# Design review of a minibinder against a HIT family protein

The target was a HIT family protein.

Target sequence: MMADCIFCKILDGEIPSAKIYEDDDVYAFLDISQVSKGHTLVIPKKHTENIFETDSEVAEKVFSRIPRIANALKKTYQPKGLNILQNNGEFAGQTVFHLHIHLIPRYDDDKDGFDLKWETHPDEYDLQQIAEEVTKNI

Starting binder sequence: QEEEDYRRARRMFYEIAWLLKYLVYFKGLSPETAERILEAARRGGSRSSRRIAERLLERAPAR

Folding the sequences together gives this model.
């Protein structure tokens, strides 16, 4: 447990939270911001900062609980969809350095919530070359 | 060394921002006071702002 980590303090009970699920490995609670109603964070109890530092056993434990939590959100609020988002590094929008997975329910009126905009570059890259380069490091 | 200090300062700023949000929602801190503390942290007072937030966290509960 990291003494300065806000989410570790939530896990230790030093900072209260709106808990929805807890077991020996995983804790889930409502994000304070509520980008949409029901915006949930799912975190491992073991402190790890991001996906690059997370071993596969922790990753498996965290993700295995997500379907149960996501279905609870679906039953409760009947969202039109749900985004799962996990940011790694400050540039990608990570601001708390304890691995956390966002579950963001989507509704017809998501005016100021989570909005994804994609600009595509289909002719800019050689996909076979990229795949070969990445595969060398797997 | 300067890059390590910069990275540490940025992490502290994000942690202060999260603590202030928590204090507003759960401990009755006014949004206006939270904004003033956050602005002080942005202007280079991150350590003192963190200490203030932690002291507020330890004080009387909300409601």
């Amino acid at each position: 447990m990291m003494a300065d980590c806000i989410f570790c303090k939530i896990l230790d009970g030093e900072i209260p939270s709106a808990k929805i699920y807890e077991d020996d490995d995983v804790y889930a609670f409502l994000d304070i911001s509520q980008v949409s109603k029901g915006h949930t964070l799912v975190i491992p109890k073991k402190h790890t900062e991001n996906i690059f530092e997370t071993d596969s056993e922790v990753a498996e434990k965290v993700f295995s609980r997500i379907p149960r939590i996501a279905n609870a959100l679906k039953k409760t609020y009947q969202p039109k969809g749900l985004n799962i988002l996990q940011n790694n590094g400050e540039f990608a929008g990570q601001t708390v350095f304890h691995l956390h997975i966002h579950l963001i329910p989507r509704y017809d009126d998501d005016k100021d919530g989570f909005d994804l905009k994609w600009e595509t570059h289909p002719d800019e890259y050689d996909l076979q070359q990229i795949a070969e380069e990445v595969t060398k490091n797997i | 060394q300067e890059e390590e200090d910069y990275r540490r300062a940025r992490r502290m700023f994000y942690e202060i921002a999260w603590l202030l949000k928590y204090l507003v929602y759960f401990k009755g801190l006014s949004p206006e006071t939270a904004e003033r503390i956050l602005e002080a942290a942005r202007r280079g007072g991150s350590r003192s702002s963190r200490r203030i937030a932690e002291r507020l966290l330890e004080r009387a509960p909300a409601r």

All structures and binding effects described here are computed estimates that would need confirming by experiment.

## Lysine 21 to tyrosine

The first candidate changed lysine 21 to tyrosine in the binder's first helix, where the lysine lay against the target's Ile32. Its predicted affinity trailed that of the starting sequence, which remained the working design. No reliable bound arrangement emerged, so the tyrosine's contacts could not be read. A rigid ring may have fitted poorly where a flexible chain had been.

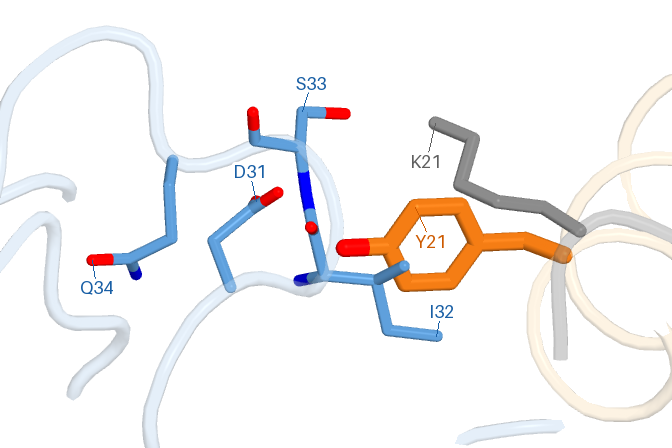
Lysine 21 to tyrosine, overlaid on the earlier pose, with the old side chain gray, the new one orange and target residues Asp31, Ile32, Ser33 and Gln34 blue. These views use one predicted model apiece and draw its polar contacts as dashes; the description keeps to bonds found in a majority of the models.

## Glutamate 2 to serine, glutamate 15 to methionine and tyrosine 22 to phenylalanine

The binder's Glu2 sat in a loop with no lasting target contact. On the first helix, Glu15 grazed the target's Asp4 and Ile6, while Tyr22 rested on its Ile15, Pro16 and Ile32. The bottom line on the three changes was improved predicted binding, and all entered the working design.

Ser2 stayed free, Met15 settled against the target's Asp4 and Ile6, and Phe22 met its Ile6, Ile10, Ile15 and Ile32. The binder's Arg50 also gained a salt bridge to target Asp4. Removing a negative charge near an aspartate and offering nonpolar groups to the isoleucines could both have helped, but no single change could be credited.

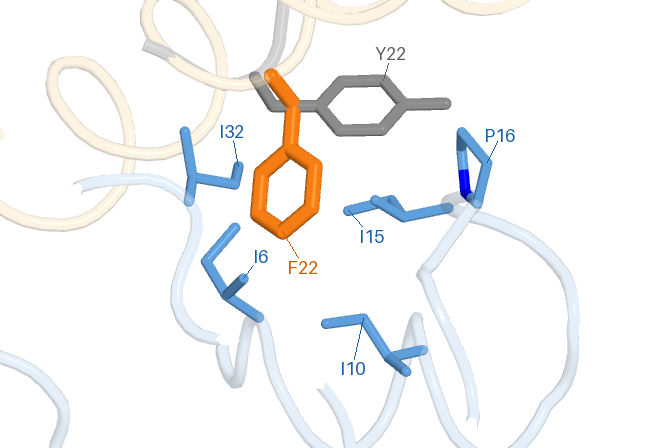
Tyrosine 22 to phenylalanine, with target residues Ile6, Ile10, Ile15, Pro16 and Ile32.

## Proline 61 to methionine

Pro61, at the end of the binder's third helix, had no stable contact with the target. Replacing it with methionine seemed to help predicted binding greatly, and the change was kept. Met61 lay against the target's Glu14, and the binder's Leu57 gained contact with target Lys9. The longer side chain probably extended the interface, and removing proline may also have let the helix finish more regularly.

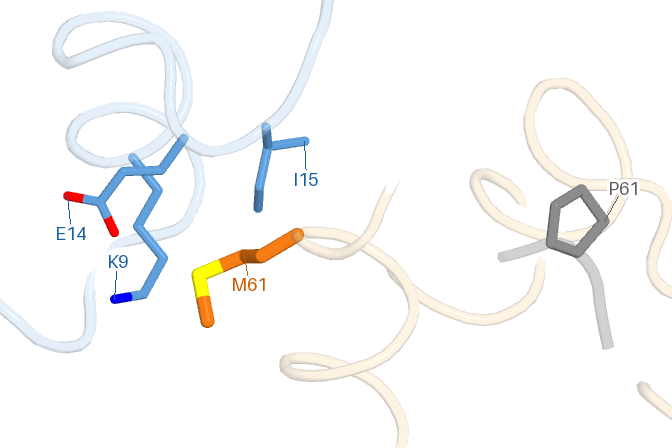
Proline 61 to methionine, with the old binder overlaid on the new pose beside target Lys9, Glu14 and Ile15.

## Methionine 15 to glutamine

In the working design, Met15 leaned on the target's Ile6. As a result of changing it to glutamine, a great deal of predicted affinity was lost, so methionine stayed.

Gln15 still touched target Ile6 and added a hydrogen bond to the backbone of target Asp4. On the binder's third helix, however, Leu57 lost target Lys9, Arg50 came near that lysine's like charge, and Met61 shifted from target Glu14 to Pro16. The hydrogen bond apparently could not repay the cost of a polar amide beside an isoleucine and the disturbed contacts further along.

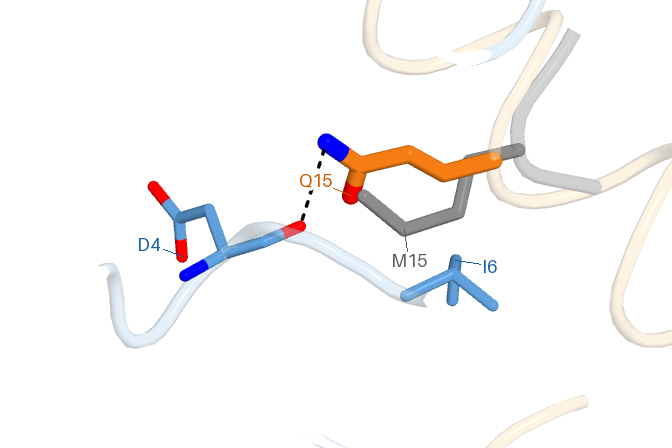
Methionine 15 to glutamine, with target Asp4 and Ile6.

## Arginine 47 to alanine

Arg47, on the binder's third helix, had no regular partner on the target. The alanine candidate against the working design was a tie in predicted binding, and arginine was retained. Ala47 found no partner either, suggesting that this side chain contributed little to the interface.

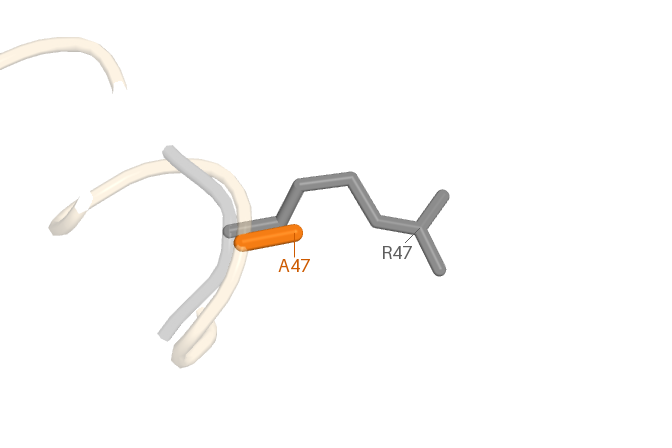
Arginine 47 to alanine, with no target residue near enough to draw.

## Glutamate 58 to alanine

The binder's Glu58 followed Leu57 on the third helix but did not itself engage the target. The predicted affinity with alanine there roughly equalled that of the working design, which stood unchanged. Ala58 was also uninvolved, probably because successive helix residues point in different directions.

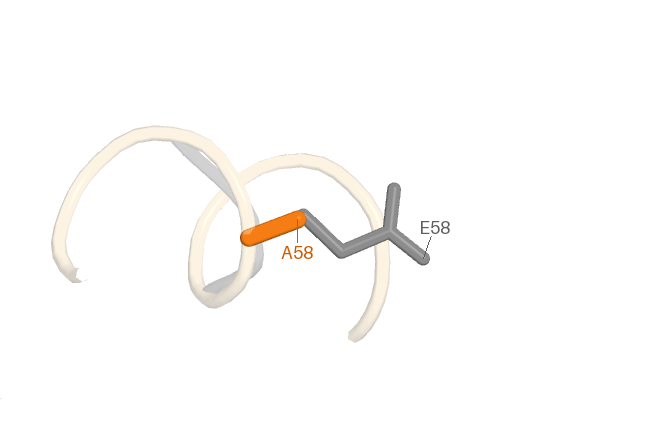
Glutamate 58 to alanine, with no target residue close enough to show.

## Tyrosine 6 to glutamate

Tyr6, early in the binder's first helix, made no persistent target contact. The net result of changing it to glutamate was improved predicted binding, and Glu6 was carried forward. It made no persistent contact either, so the interface did not explain the gain. One possibility was that glutamate steadied the helix by pairing with the binder's own arginines a turn away.

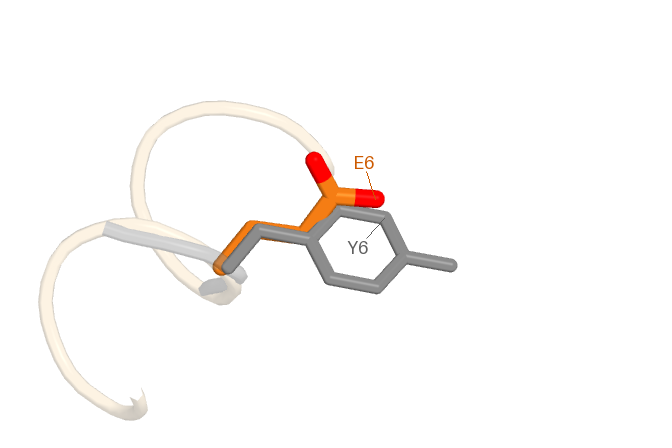
Tyrosine 6 to glutamate, with no target residue within drawing range.

## Arginine 7 to methionine, tyrosine 14 to methionine and phenylalanine 22 to tyrosine

All three changes fell on the binder's first helix. Arg7 brushed the target's Glu90, Tyr14 hydrogen-bonded to that glutamate and lay against it and target Thr95 and Phe97, and Phe22 covered target Ile15, Pro16 and Ile32. The set seemed to hurt predicted binding and was dropped.

Met7 had no lasting contact, and Met14 kept the tyrosine's neighbours without its hydrogen bond. Tyr22 preserved the ring's contacts and added a hydrogen bond to the backbone of target Pro16. Losing the bond to Glu90 was a plausible cause, though the other changes could have contributed.

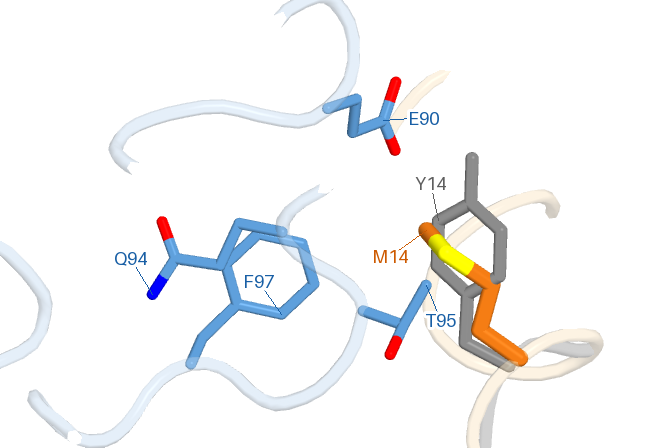
Tyrosine 14 to methionine, with target Glu90, Gln94, Thr95 and Phe97.

## Tyrosine 25 to valine and serine 49 to arginine

The binder's Tyr25, on the first helix, rested against target Ile32, while Ser49 on the third had no steady partner. With the two changes, predicted affinity was gained, and both joined the working design.

Val25 only skimmed Ile32 and Arg49 stayed off the target, but the binder's Lys21 now reached target Ser33. A smaller residue at position 25 may have given that lysine, one turn away, room to settle. An indirect effect of Arg49 could not be excluded.

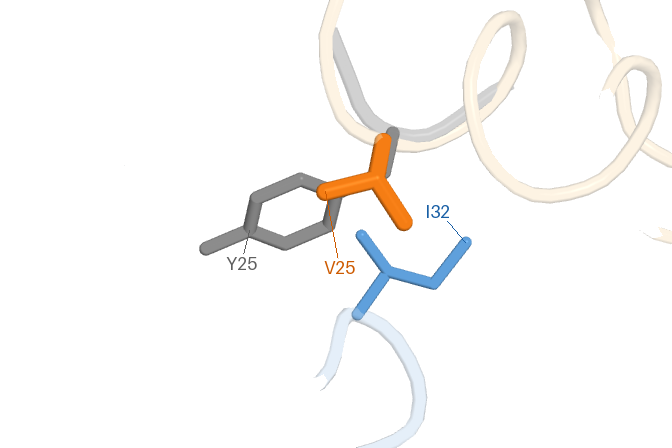
Tyrosine 25 to valine, with target Ile32.

## Methionine 15 to leucine and phenylalanine 26 to asparagine

On the binder's first helix, Met15 touched target Ile6, and Phe26 lay across target Ser17 and Ile32. Between this candidate and the working design, the predicted advantage went to the working design, and neither change was kept.

Leu15 held on to Ile6, whereas Asn26 hardly reached Ile32. The binder's Met61 picked up target Ile15. Trading a broad ring for a short polar group seemed the likelier cost, although leucine was never tested alone.

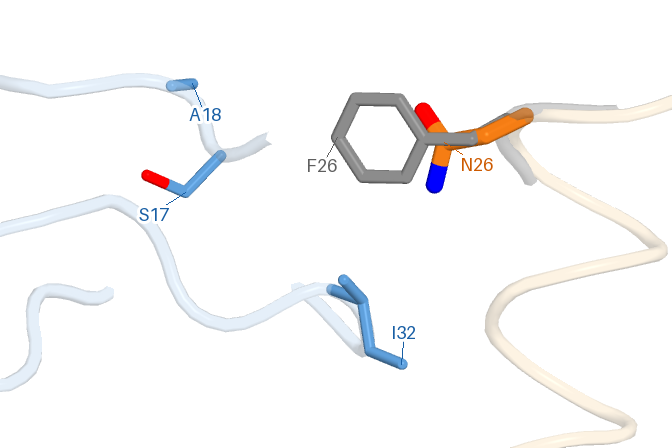
Phenylalanine 26 to asparagine, with target Ser17, Ala18 and Ile32.

## Arginine 10 to tyrosine, arginine 11 to methionine and leucine 57 to phenylalanine

Arg10 and Arg11 on the binder's first helix formed salt bridges with the target's Glu90 and Glu49, respectively. Arg11 also lay against target Phe97, and Leu57 on the third helix against target Lys9. The candidate's predicted affinity fell far behind that of the working design, and it was set aside.

It could not be placed on the target with any certainty, leaving its contacts unknown. Removing both salt bridges probably cost it an anchor, though the bulkier Phe57 may also have interfered.

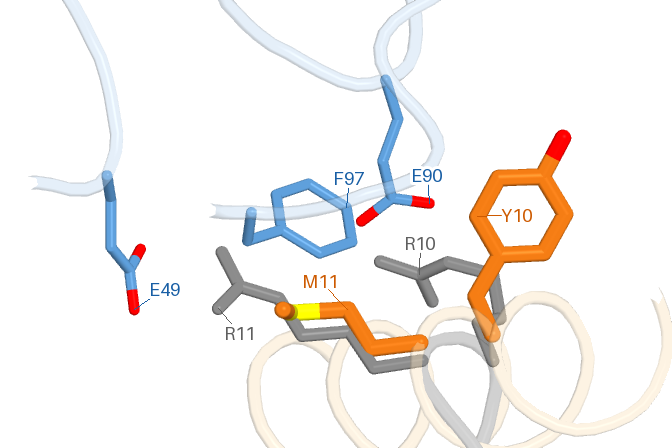
Arginine 10 to tyrosine and arginine 11 to methionine, overlaid on the earlier pose beside target Glu49, Glu90 and Phe97.

## Methionine 15 to asparagine and leucine 19 to tryptophan

Met15 and Leu19, a turn apart on the binder's first helix, both touched target Ile6. The bottom line on this pair was poorer predicted binding, and the working design stood.

Both new residues still met Ile6, and Trp19 also reached target Lys9 and Ile15. However, the binder's Lys21 lost target Ser33, and its Phe26 lost target Ile32. The large indole may have nudged the helix out of place, while asparagine may have carried the same polar penalty suspected for glutamine.

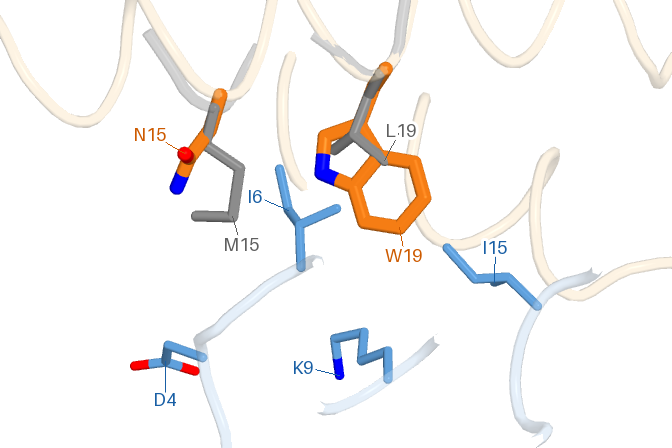
Methionine 15 to asparagine and leucine 19 to tryptophan, with target Asp4, Ile6, Lys9 and Ile15.

## Arginine 50 to leucine

By this stage, Arg50 on the binder's third helix had no consistent target contact. Changing it to leucine seemed neutral for predicted binding, and the change was not adopted. Leu50 also stayed clear of the target, which suggested that the arginine's earlier salt bridge was dispensable.

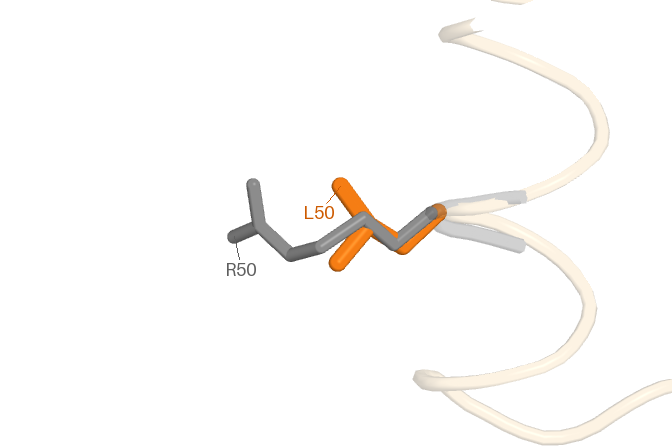
Arginine 50 to leucine, with no target residue near enough to appear.

## Alanine 17 to glutamate, lysine 27 to arginine and alanine 40 to glutamate

Ala17 and Lys27 on the binder's first helix and Ala40 on its second all lacked stable target contacts. Predicted affinity was neither clearly gained nor lost through these changes, and none was kept.

The glutamates stayed free, and Arg27 just brushed target Pro16. The binder's Leu57 gained target Ile15 while its Lys21 lost target Ser33, shifts that may have cancelled out or mattered little.

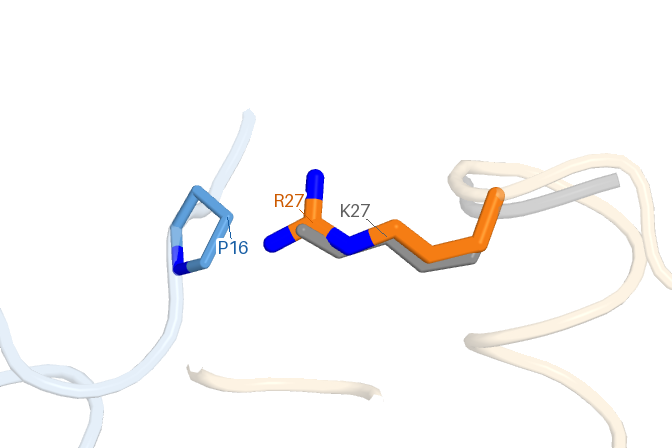
Lysine 27 to arginine, with target Pro16.

## Alanine 40 to glutamate, arginine 47 to alanine and glutamate 58 to alanine

This candidate combined earlier changes on the binder's second and third helices, at positions that did not engage the target. Against the working design, predicted binding was effectively a tie, and nothing was carried forward. The new residues made no lasting contacts, consistent with a tolerant surface outside the interface.

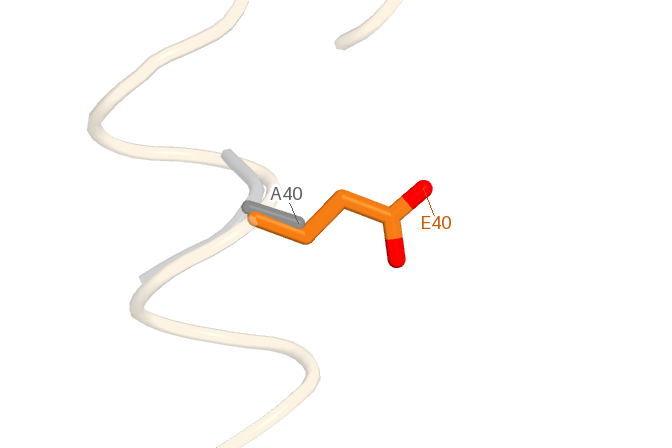
Alanine 40 to glutamate, with no target residue close enough to draw.

## Serine 46 to leucine

Ser46, near the start of the binder's third helix, had no steady partner on the target. The affinity predicted with leucine about matched that of the working design, so serine stayed. Leu46 found no partner either, and the added nonpolar surface presumably had nothing on the target to cover.

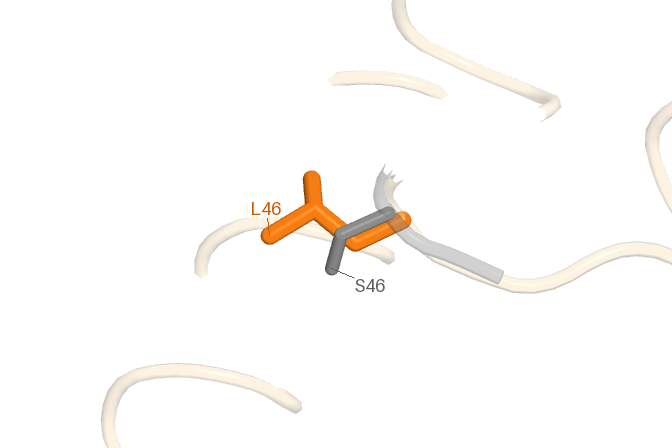
Serine 46 to leucine, with no target residue in drawing range.

## The final design

The best design overall was the one completed by tyrosine 25 to valine and serine 49 to arginine. It also carried glutamate 2 to serine, tyrosine 6 to glutamate, glutamate 15 to methionine, tyrosine 22 to phenylalanine and proline 61 to methionine. Its predicted binding was far better than that of the start, and its interface was modelled with confidence.

Final binder sequence: QSEEDERRARRMFYMIAWLLKFLVVFKGLSPETAERILEAARRGGSRSRRRIAERLLERAMAR

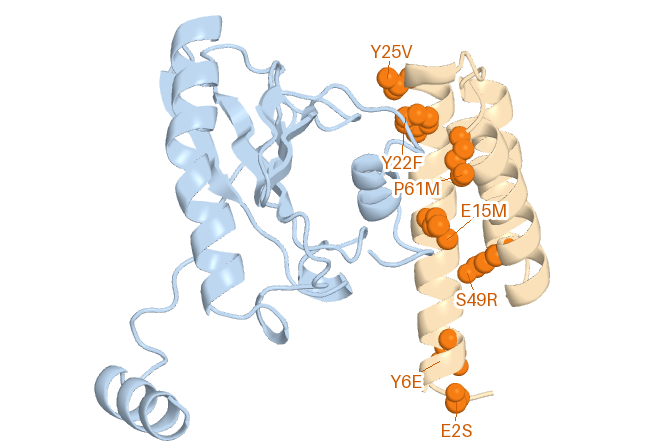
The final complex, with the target pale blue, the binder pale orange and side chains that differ from the start shown as orange spheres.

## What the predictions favored

The predictions favored a first helix with a nonpolar centre. The binder's Trp18, never varied, lay among the target's Ile6, Phe7, Ile10, Ile32 and Val96. Around it, Met15 and Leu19 covered target Ile6, Phe22 met target Ile15 and Pro16, and Phe26 met target Ser17 and Ile32.

Polar contacts flanked that centre. At one end, the binder's Arg10 and Arg11 paired with target Glu90 and Glu49, and its Tyr14 offered a hydroxyl to Glu90 and a ring to target Thr95 and Phe97. At the other, the binder's flexible Lys21 lay along target Ile32 and hydrogen-bonded to Ser33. On the third helix, the nonpolar Leu57 and Met61 reached target Lys9 and Glu14, with methionine strongly preferred over proline at position 61.

The clearest things to avoid in the binder were glutamine at position 15 and tyrosine at 21. Combined changes also argued, less directly, against removing the paired arginines, the hydroxyl at 14 or the ring at 26, and against tryptophan at 19. Most changes away from the interface were neutral, with Glu6 the clear exception, and an extra hydrogen bond or contact did not by itself mean better predicted binding.